# Fitting a minibinder to bacterial HU

The surface this binder covers on HU, a bacterial DNA-binding protein, runs across two helices, the short loop between them and part of a neighbouring sheet. It mixes aromatic and aliphatic side chains with charged groups and exposed backbone. The binder, a 78-residue miniprotein, meets it with its first two helices.

Target sequence: MTKKEFVELYAKNGGFTKKEAERAVNLFLASVEDTLVKGDDITFVGWGKWEVKERAAREVRNPQTNKKMRIEAKKAVKFKVGKTLADKIK

Starting binder sequence: SEFLFKRARKTFLEILDMGEKLKKRGKTRYILIAGEAFFEYFEAAVAAKKSKDKEKILKNILRILEEKKRILEKELAQ

Predicted complex (target, then binder):
């Protein structure tokens, strides 16, 4: 399912025009993005959770050159499906 | 009821408008409140179409959305 197809589904089920649904979908996606970029978790109870994990900057030794190299601090996002949604899929 | 559904829909659209304004101001924390409403409204709208308890579902989502609206209104006033 593409984003366009999801917008149409949202419009139909929510009772919106396609334009209204597109606004809603875009704001939702922007809200998730802005929150995760700040490093904050998002929980939708029963549906799912986004967790932002941080990995500190560190020095490691390059096994090819035997020289120290810096690995920069990094953020990654993990998503866990909530139990209620997982049960409906099964 | 059709009345409750139309009110919930209208309240959600107002939350969208306020969320967009807060996003333009860079107030990302309050933008997530609008994002929560997106998910909650859709879930309630789908559930109301399938349930014998349509009115209860719509009253509940309307209460939730009106609370979120009040939070966003307060933030916009600042």
């Amino acid at each position: 399912m593409t984003k366009k197809e999801f917008v149409e589904l949202y419009a139909k089920n929510g009772g919106f025009t396609k334009k209204e649904a597109e606004r809603a979908v875009n704001l939702f996606l922007a809200s998730v993005e802005d929150t995760l970029v700040k490093g904050d978790d998002i929980t939708f109870v029963g549906w799912g959770k986004w967790e932002v994990k941080e990995r500190a900057a560190r020095e490691v030794r390059n096994p090819q050159t035997n020289k120290k190299m810096r690995i920069e601090a990094k953020k990654a996002v993990k998503f866990k499906v909530g139990k209620t949604l997982a049960d409906k899929i099964k | 009821s059709e009345f409750l559904f139309k009110r919930a829909r209208k309240t959600f659209l107002e939350i969208l408008d306020m969320g967009e304004k807060l996003k333009k101001r860079g107030k990302t924390r309050y933008i997530l409140i609008a994002g929560e409403a997106f998910f909650e409204y859709f879930e309630a709208a789908v559930a109301a179409k399938k349930s014998k308890d349509k009115e209860k579902i719509l009253k509940n989502i309307l209460r939730i959305l009106e609370e979120k609206k009040r939070i966003l209104e307060k933030e916009l006033a600042q």

All structures here, and all verdicts on whether binding rises, falls or holds, are computed rather than measured. Each round makes one mutation in the baseline, the best design so far, and compares the variant with it.

## The target's helices and the loop between them

Does G35R make the binder grip HU better? No, it is predicted to bind far worse. G35, on the binder's second helix, only grazes the target's F28, and with arginine there the complex cannot be modelled reliably. Glycine may let the helix approach closely, leaving no room for a long, charged side chain.

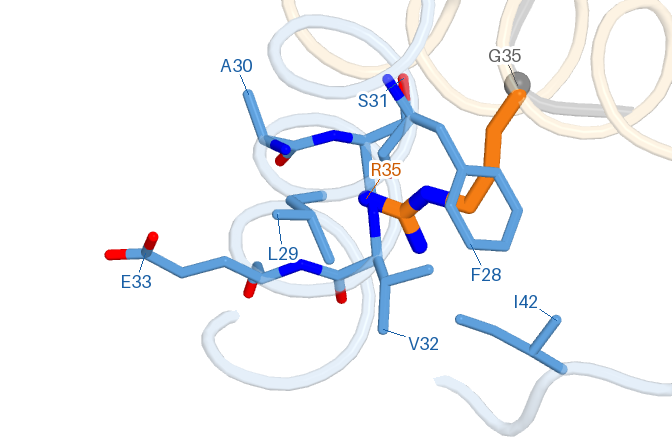
G35R, laid onto the earlier design's pose, with the old residue in gray, the new one in orange and target residues F28, L29, A30, S31, V32, E33 and I42 in blue. These views use one predicted model apiece and draw its polar contacts as dashes; the description keeps to bonds found in a majority of the models.

Does F38W hurt binding? Yes, predicted binding suffers badly. The binder's F38, a turn further along, nestles among the target's Y10, A24, V25 and F28, and its backbone hydrogen-bonds to Y10. The tryptophan variant has no dependable placement, which suggests that this pocket takes a phenyl ring but not the larger indole.

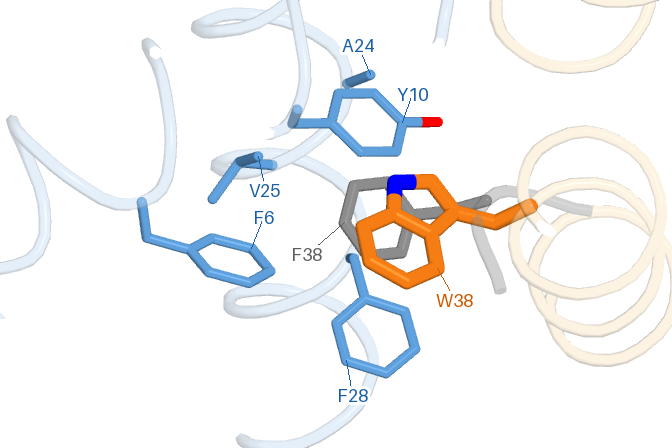
F38W with target residues F6, Y10, A24, V25 and F28.

Is R9H a gain in affinity? No, it reduces the expected affinity. From the binder's first helix, R9 hydrogen-bonds to the backbone of the target's G15, lies against F16 and forms a salt bridge with the target's E20. The variant yields no trustworthy structure, but histidine, shorter and mostly uncharged, would probably struggle to do all these jobs.

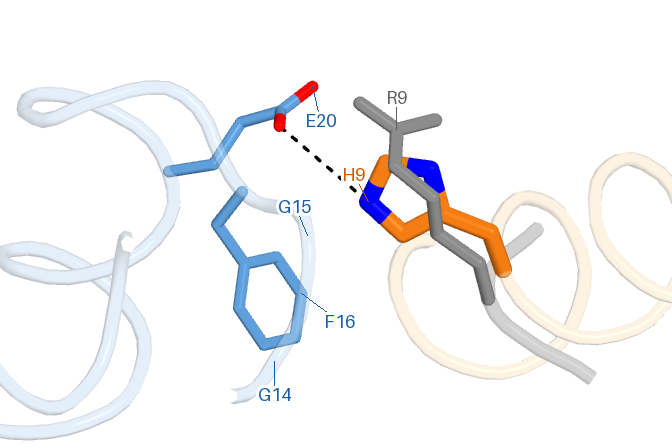
R9H with target residues G14, G15, F16 and E20.

Does F42S leave binding better or worse than the baseline? Far worse, by prediction. F42, on the binder's second helix, rests against the target's Y10 and N13, and with serine there the binder finds no convincing position. The missing ring is a tempting explanation, but this mutation also adds a polar hydroxyl, and either change could matter.

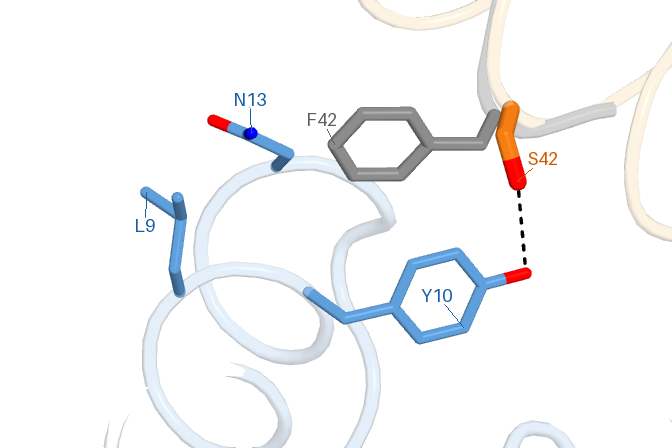
F42S with target residues L9, Y10 and N13.

Would F42G be a step backward? No, in the model it is more like standing still, and the baseline stays. Glycine only brushes the target's Y10, and the binder's L16 loses contact with the target's L27. Losing the ring therefore cannot by itself account for the serine result, and the contacts do not explain why glycine is tolerated.

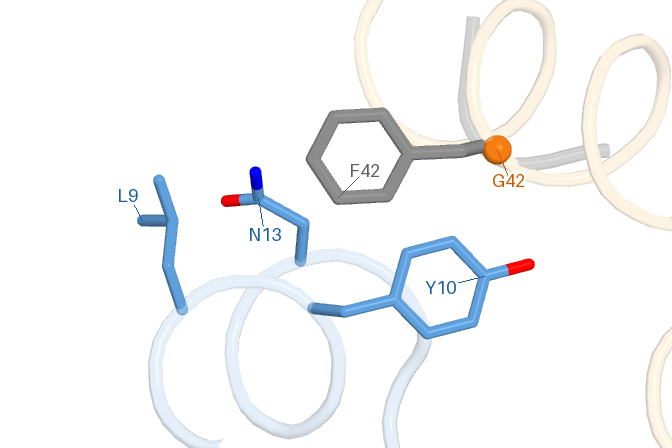
F42G with target residues L9, Y10 and N13.

Does L13N improve binding? No, computed binding weakens. The binder's L13, on the first helix, lies against the target's F16 and E20. No reliable arrangement emerges with asparagine, though a polar amide is plausibly a poorer neighbour than leucine for the ring of F16.

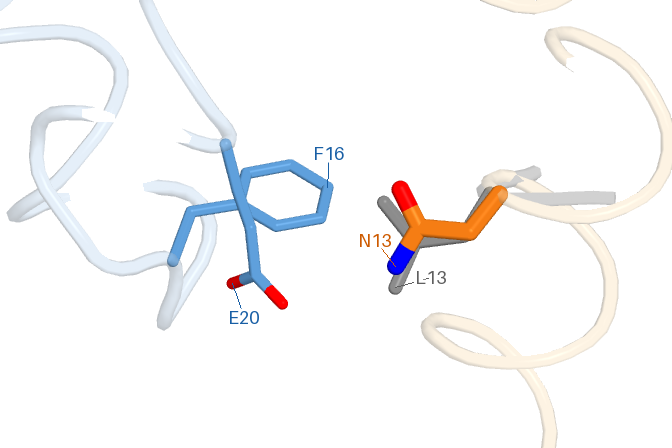
L13N with target residues F16 and E20.

Is there any harm in R9Y? Yes, predicted binding falls steeply, and the variant's position on HU is uncertain. Tyrosine cannot replace arginine's salt bridge to the target's E20, and its rigid ring may not reach the G15 backbone in the same way. Together with histidine, it suggests that this spot suits a flexible, positively charged side chain.

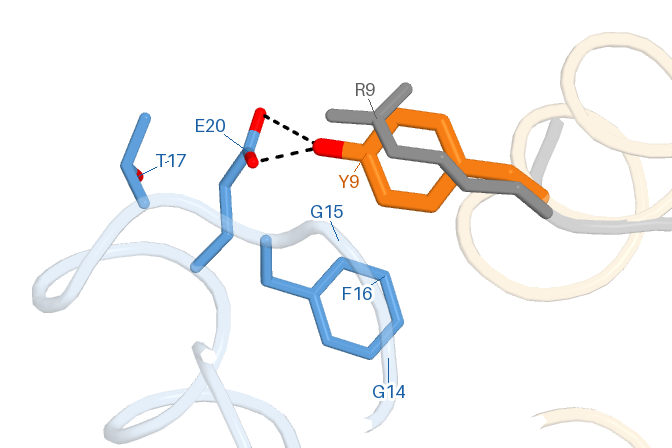
R9Y with target residues G14, G15, F16, T17 and E20.

Does L13F gain any affinity? No, modelled affinity drops. Phenylalanine keeps the position hydrophobic, yet no dependable complex shows it taking over leucine's contacts with the target's F16 and E20. Since both a polar and an aromatic replacement lose ground, leucine's size and shape probably matter too. The starting design remains the baseline.

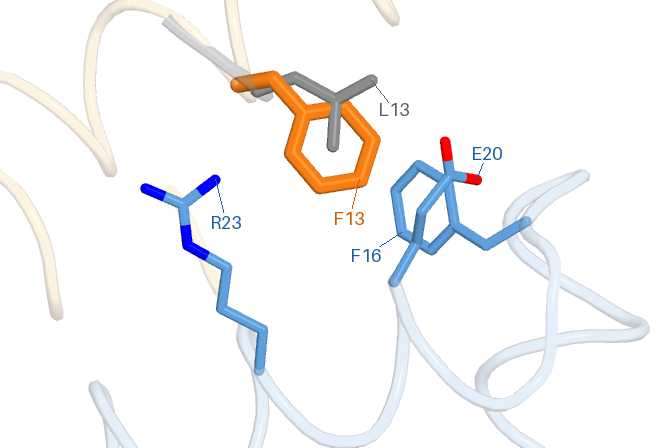
L13F with target residues F16, E20 and R23.

## The aromatic patch at the sheet

Is the binder better or worse off with F39I? Better, according to the prediction, and this variant becomes the baseline. On the second helix, isoleucine touches the same target residues as phenylalanine did: F28, F44 and W47. Elsewhere, the binder's R9 trades its hydrogen bond to the target's G15 for simple packing. A compact, branched side chain may sit more comfortably among these rings, though the contacts alone do not show why.

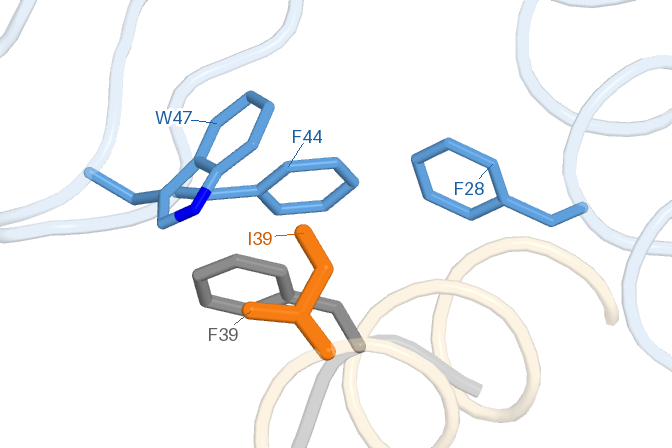
F39I with target residues F28, F44 and W47.

Would E36D set the binder back? Yes, binding is expected to worsen. Both acids, a turn from binder position 39, touch the target's F44. With aspartate, the binder's R9 goes back from packing to hydrogen bonding at the target's G15, and the binder's T28 parts from the target's D34. The charge is unchanged, so glutamate's extra methylene may be what counts, offering more nonpolar surface to the ring.

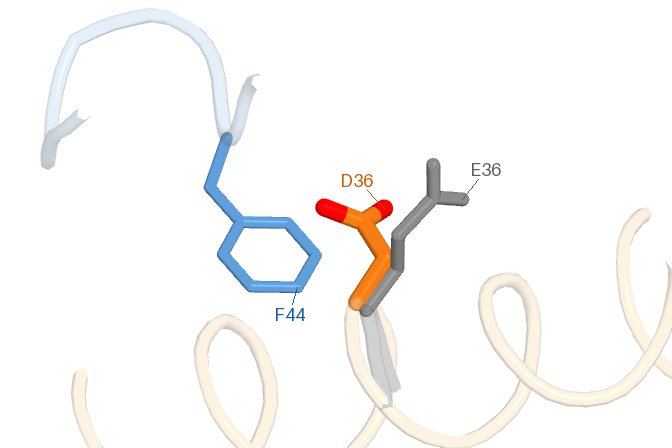
E36D with target residue F44.

## The ends of the target's helices

Does F42Y make the binder hold on better? Yes, predicted binding goes up, and the mutation joins F39I in the baseline. Beforehand, the binder's F42 touches the target's L9, Y10 and N13. Tyrosine gives up L9, keeps the others and adds a hydrogen bond to N13. That bond is the likely benefit, since a phenol can both lie against a ring and pair with an amide.

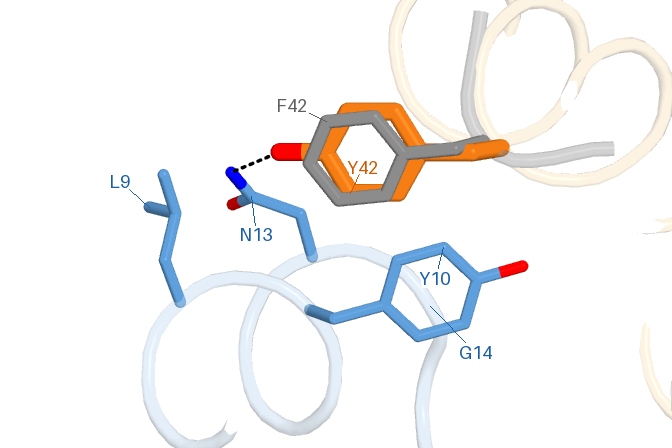
F42Y with target residues L9, Y10, N13 and G14.

Does K23H cost the binder anything? No, it is essentially neutral in the model, and lysine stays. On the binder's first helix, K23 forms a salt bridge with the target's D34, which histidine replaces with a hydrogen bond. The binder's F5 and R9 stop packing against the target's G15, and its L16 leaves the target's L27. Either kind of polar partner seems acceptable to D34.

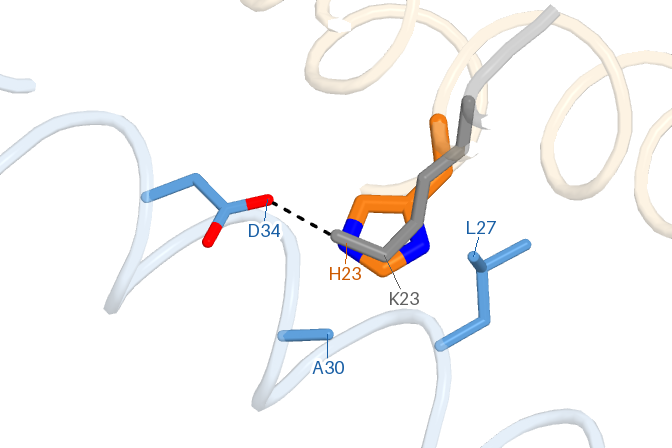
K23H with target residues L27, A30 and D34.

Does Y41D raise affinity? No, it sharply reduces the computed affinity. Y41, on the binder's second helix, covers the target's G14 and F16 and hydrogen-bonds to the G14 backbone, whereas aspartate hardly reaches the target's Y10 and F16. The binder's R9 picks up a bond to the G14 backbone, but F38 loses its contact with the target's F6 and its bond to Y10, and V46 leaves the target's N13. The disturbance appears to spread along the helix.

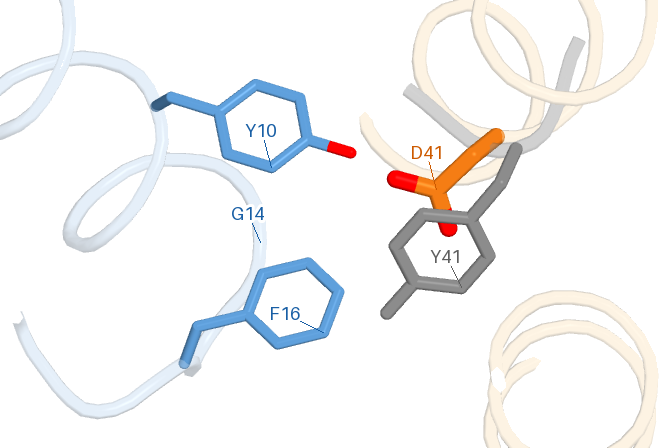
Y41D with target residues Y10, G14 and F16.

And Y41G, better or worse than the baseline? Worse, as predicted binding goes, though less severely than with aspartate. Glycine makes no lasting contact with HU, and the binder's R9, L16 and V46 lose their packing against the target's G15, L27 and N13, respectively. Both replacements point to the value of tyrosine's ring and hydroxyl. Aspartate may pay extra for placing a charge beside aromatic side chains.

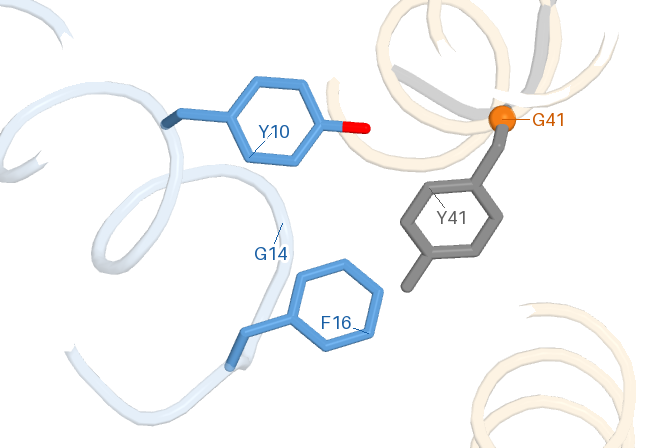
Y41G with target residues Y10, G14 and F16.

Would Y42W be a step backward? Yes, modelled binding worsens. Tryptophan touches the target's L9, Y10 and N13 but lacks tyrosine's hydrogen bond to N13. The binder's L32 gains contact with the target's S31, and its K49 gains a hydrogen bond to N13, apparently without making up the difference. The larger ring may simply fit this site less well.

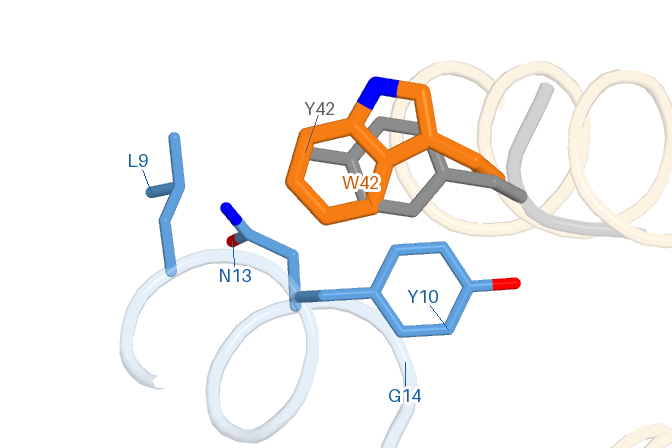
Y42W with target residues L9, Y10, N13 and G14.

## Along the binder's second helix

Does I31A make for better binding? Yes, binding is predicted to rise, and alanine enters the baseline. The binder's I31 presses against the target's S31 and makes a backbone hydrogen bond to it, while alanine scarcely touches it. However, the binder's L16, K23 and L32 gain contacts with the target's R23, L27 and S31, respectively. Trimming this side chain may let both binder helices settle closer.

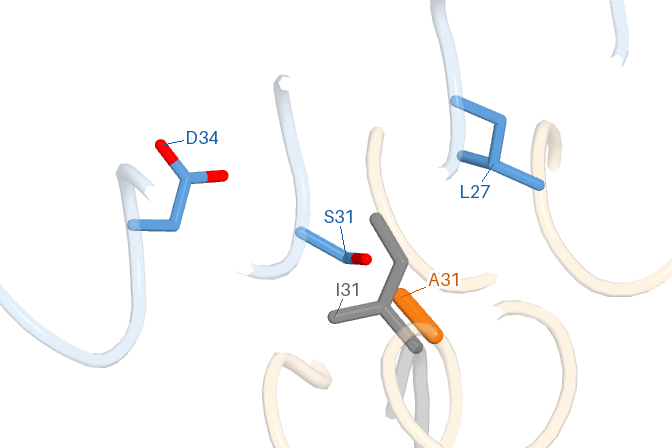
I31A with target residues L27, S31 and D34.

Does E43D hurt? No, its predicted effect is essentially neutral, and glutamate is kept. Either acid at binder position 43 only skims the target's W47. The same shortening carries a penalty at position 36, probably because that side chain lies against the target while this one sits at the margin.

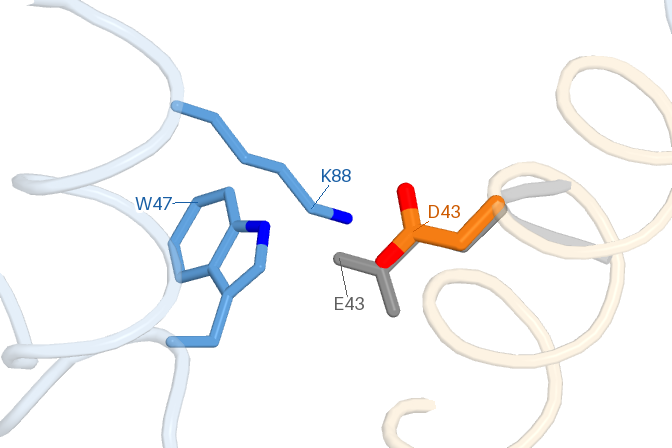
E43D with target residues W47 and K88.

Is Y42S a gain in affinity? No, expected affinity falls a long way. Serine touches and hydrogen-bonds to the target's Y10 but gives up tyrosine's packing and bond with N13. The binder's L32 and F38 also lose the target's V32 and F6, respectively. Serine has now fared badly in two backgrounds. Since glycine is tolerated in the earlier one, a short polar group may itself be unwelcome here.

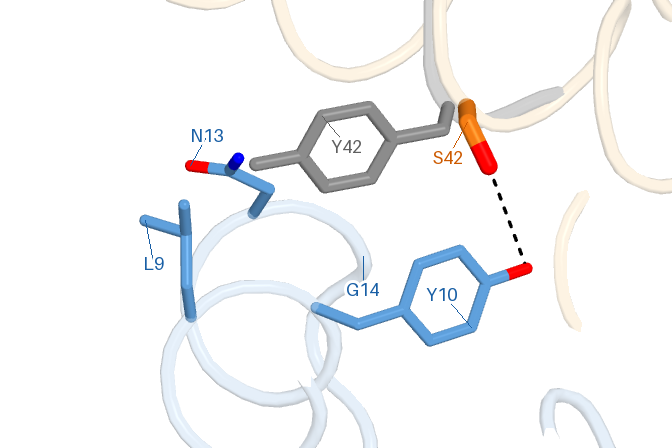
Y42S with target residues L9, Y10, N13 and G14.

## The interface as a whole

The best design overall is I31A/F39I/F42Y. It is predicted to bind far better than the starting design, and its interface is modelled with confidence.

Final binder sequence: SEFLFKRARKTFLEILDMGEKLKKRGKTRYALIAGEAFIEYYEAAVAAKKSKDKEKILKNILRILEEKKRILEKELAQ

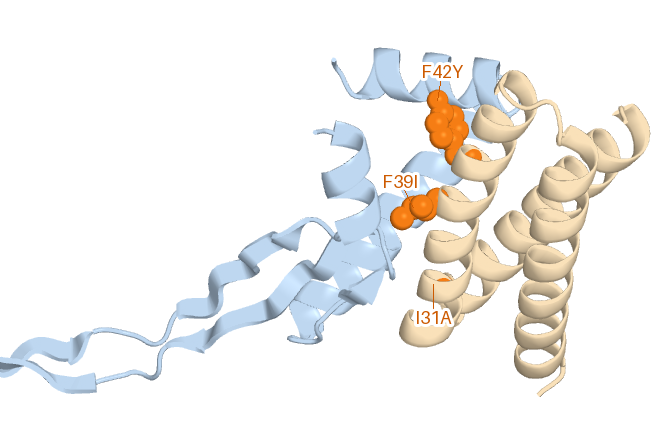
The whole final complex, with the target in pale blue, the binder in pale orange and the side chains changed by I31A/F39I/F42Y as orange spheres.

What, then, does HU want from a binder? Along the binder's second helix, the predictions favor aromatic side chains matched to their sites: phenylalanine at 38 in the pocket between the target's helices, tyrosine at 41 to reach the target's G14 backbone, and tyrosine at 42 to pair with the target's N13. Toward the sheet, they favor isoleucine over phenylalanine at binder position 39 and glutamate over aspartate at 36. They also favor small residues where the helix seems to need room, with alanine at 31 and glycine at 35.

On the binder's first helix, the predictions favor arginine at 9 and leucine at 13, both facing the target's F16 and E20. Binder positions 23 and 43 look more forgiving, although each is tested with only one alternative.

The predictions argue against larger rings at binder positions 38 and 42 than those chosen, against arginine at 35, and against the ring-bearing replacements tried at 9 and 13. They also disfavor stripping away the side chain at 41, and placing short polar groups beside the target's aromatics, as with asparagine at 13, aspartate at 41 or serine at 42.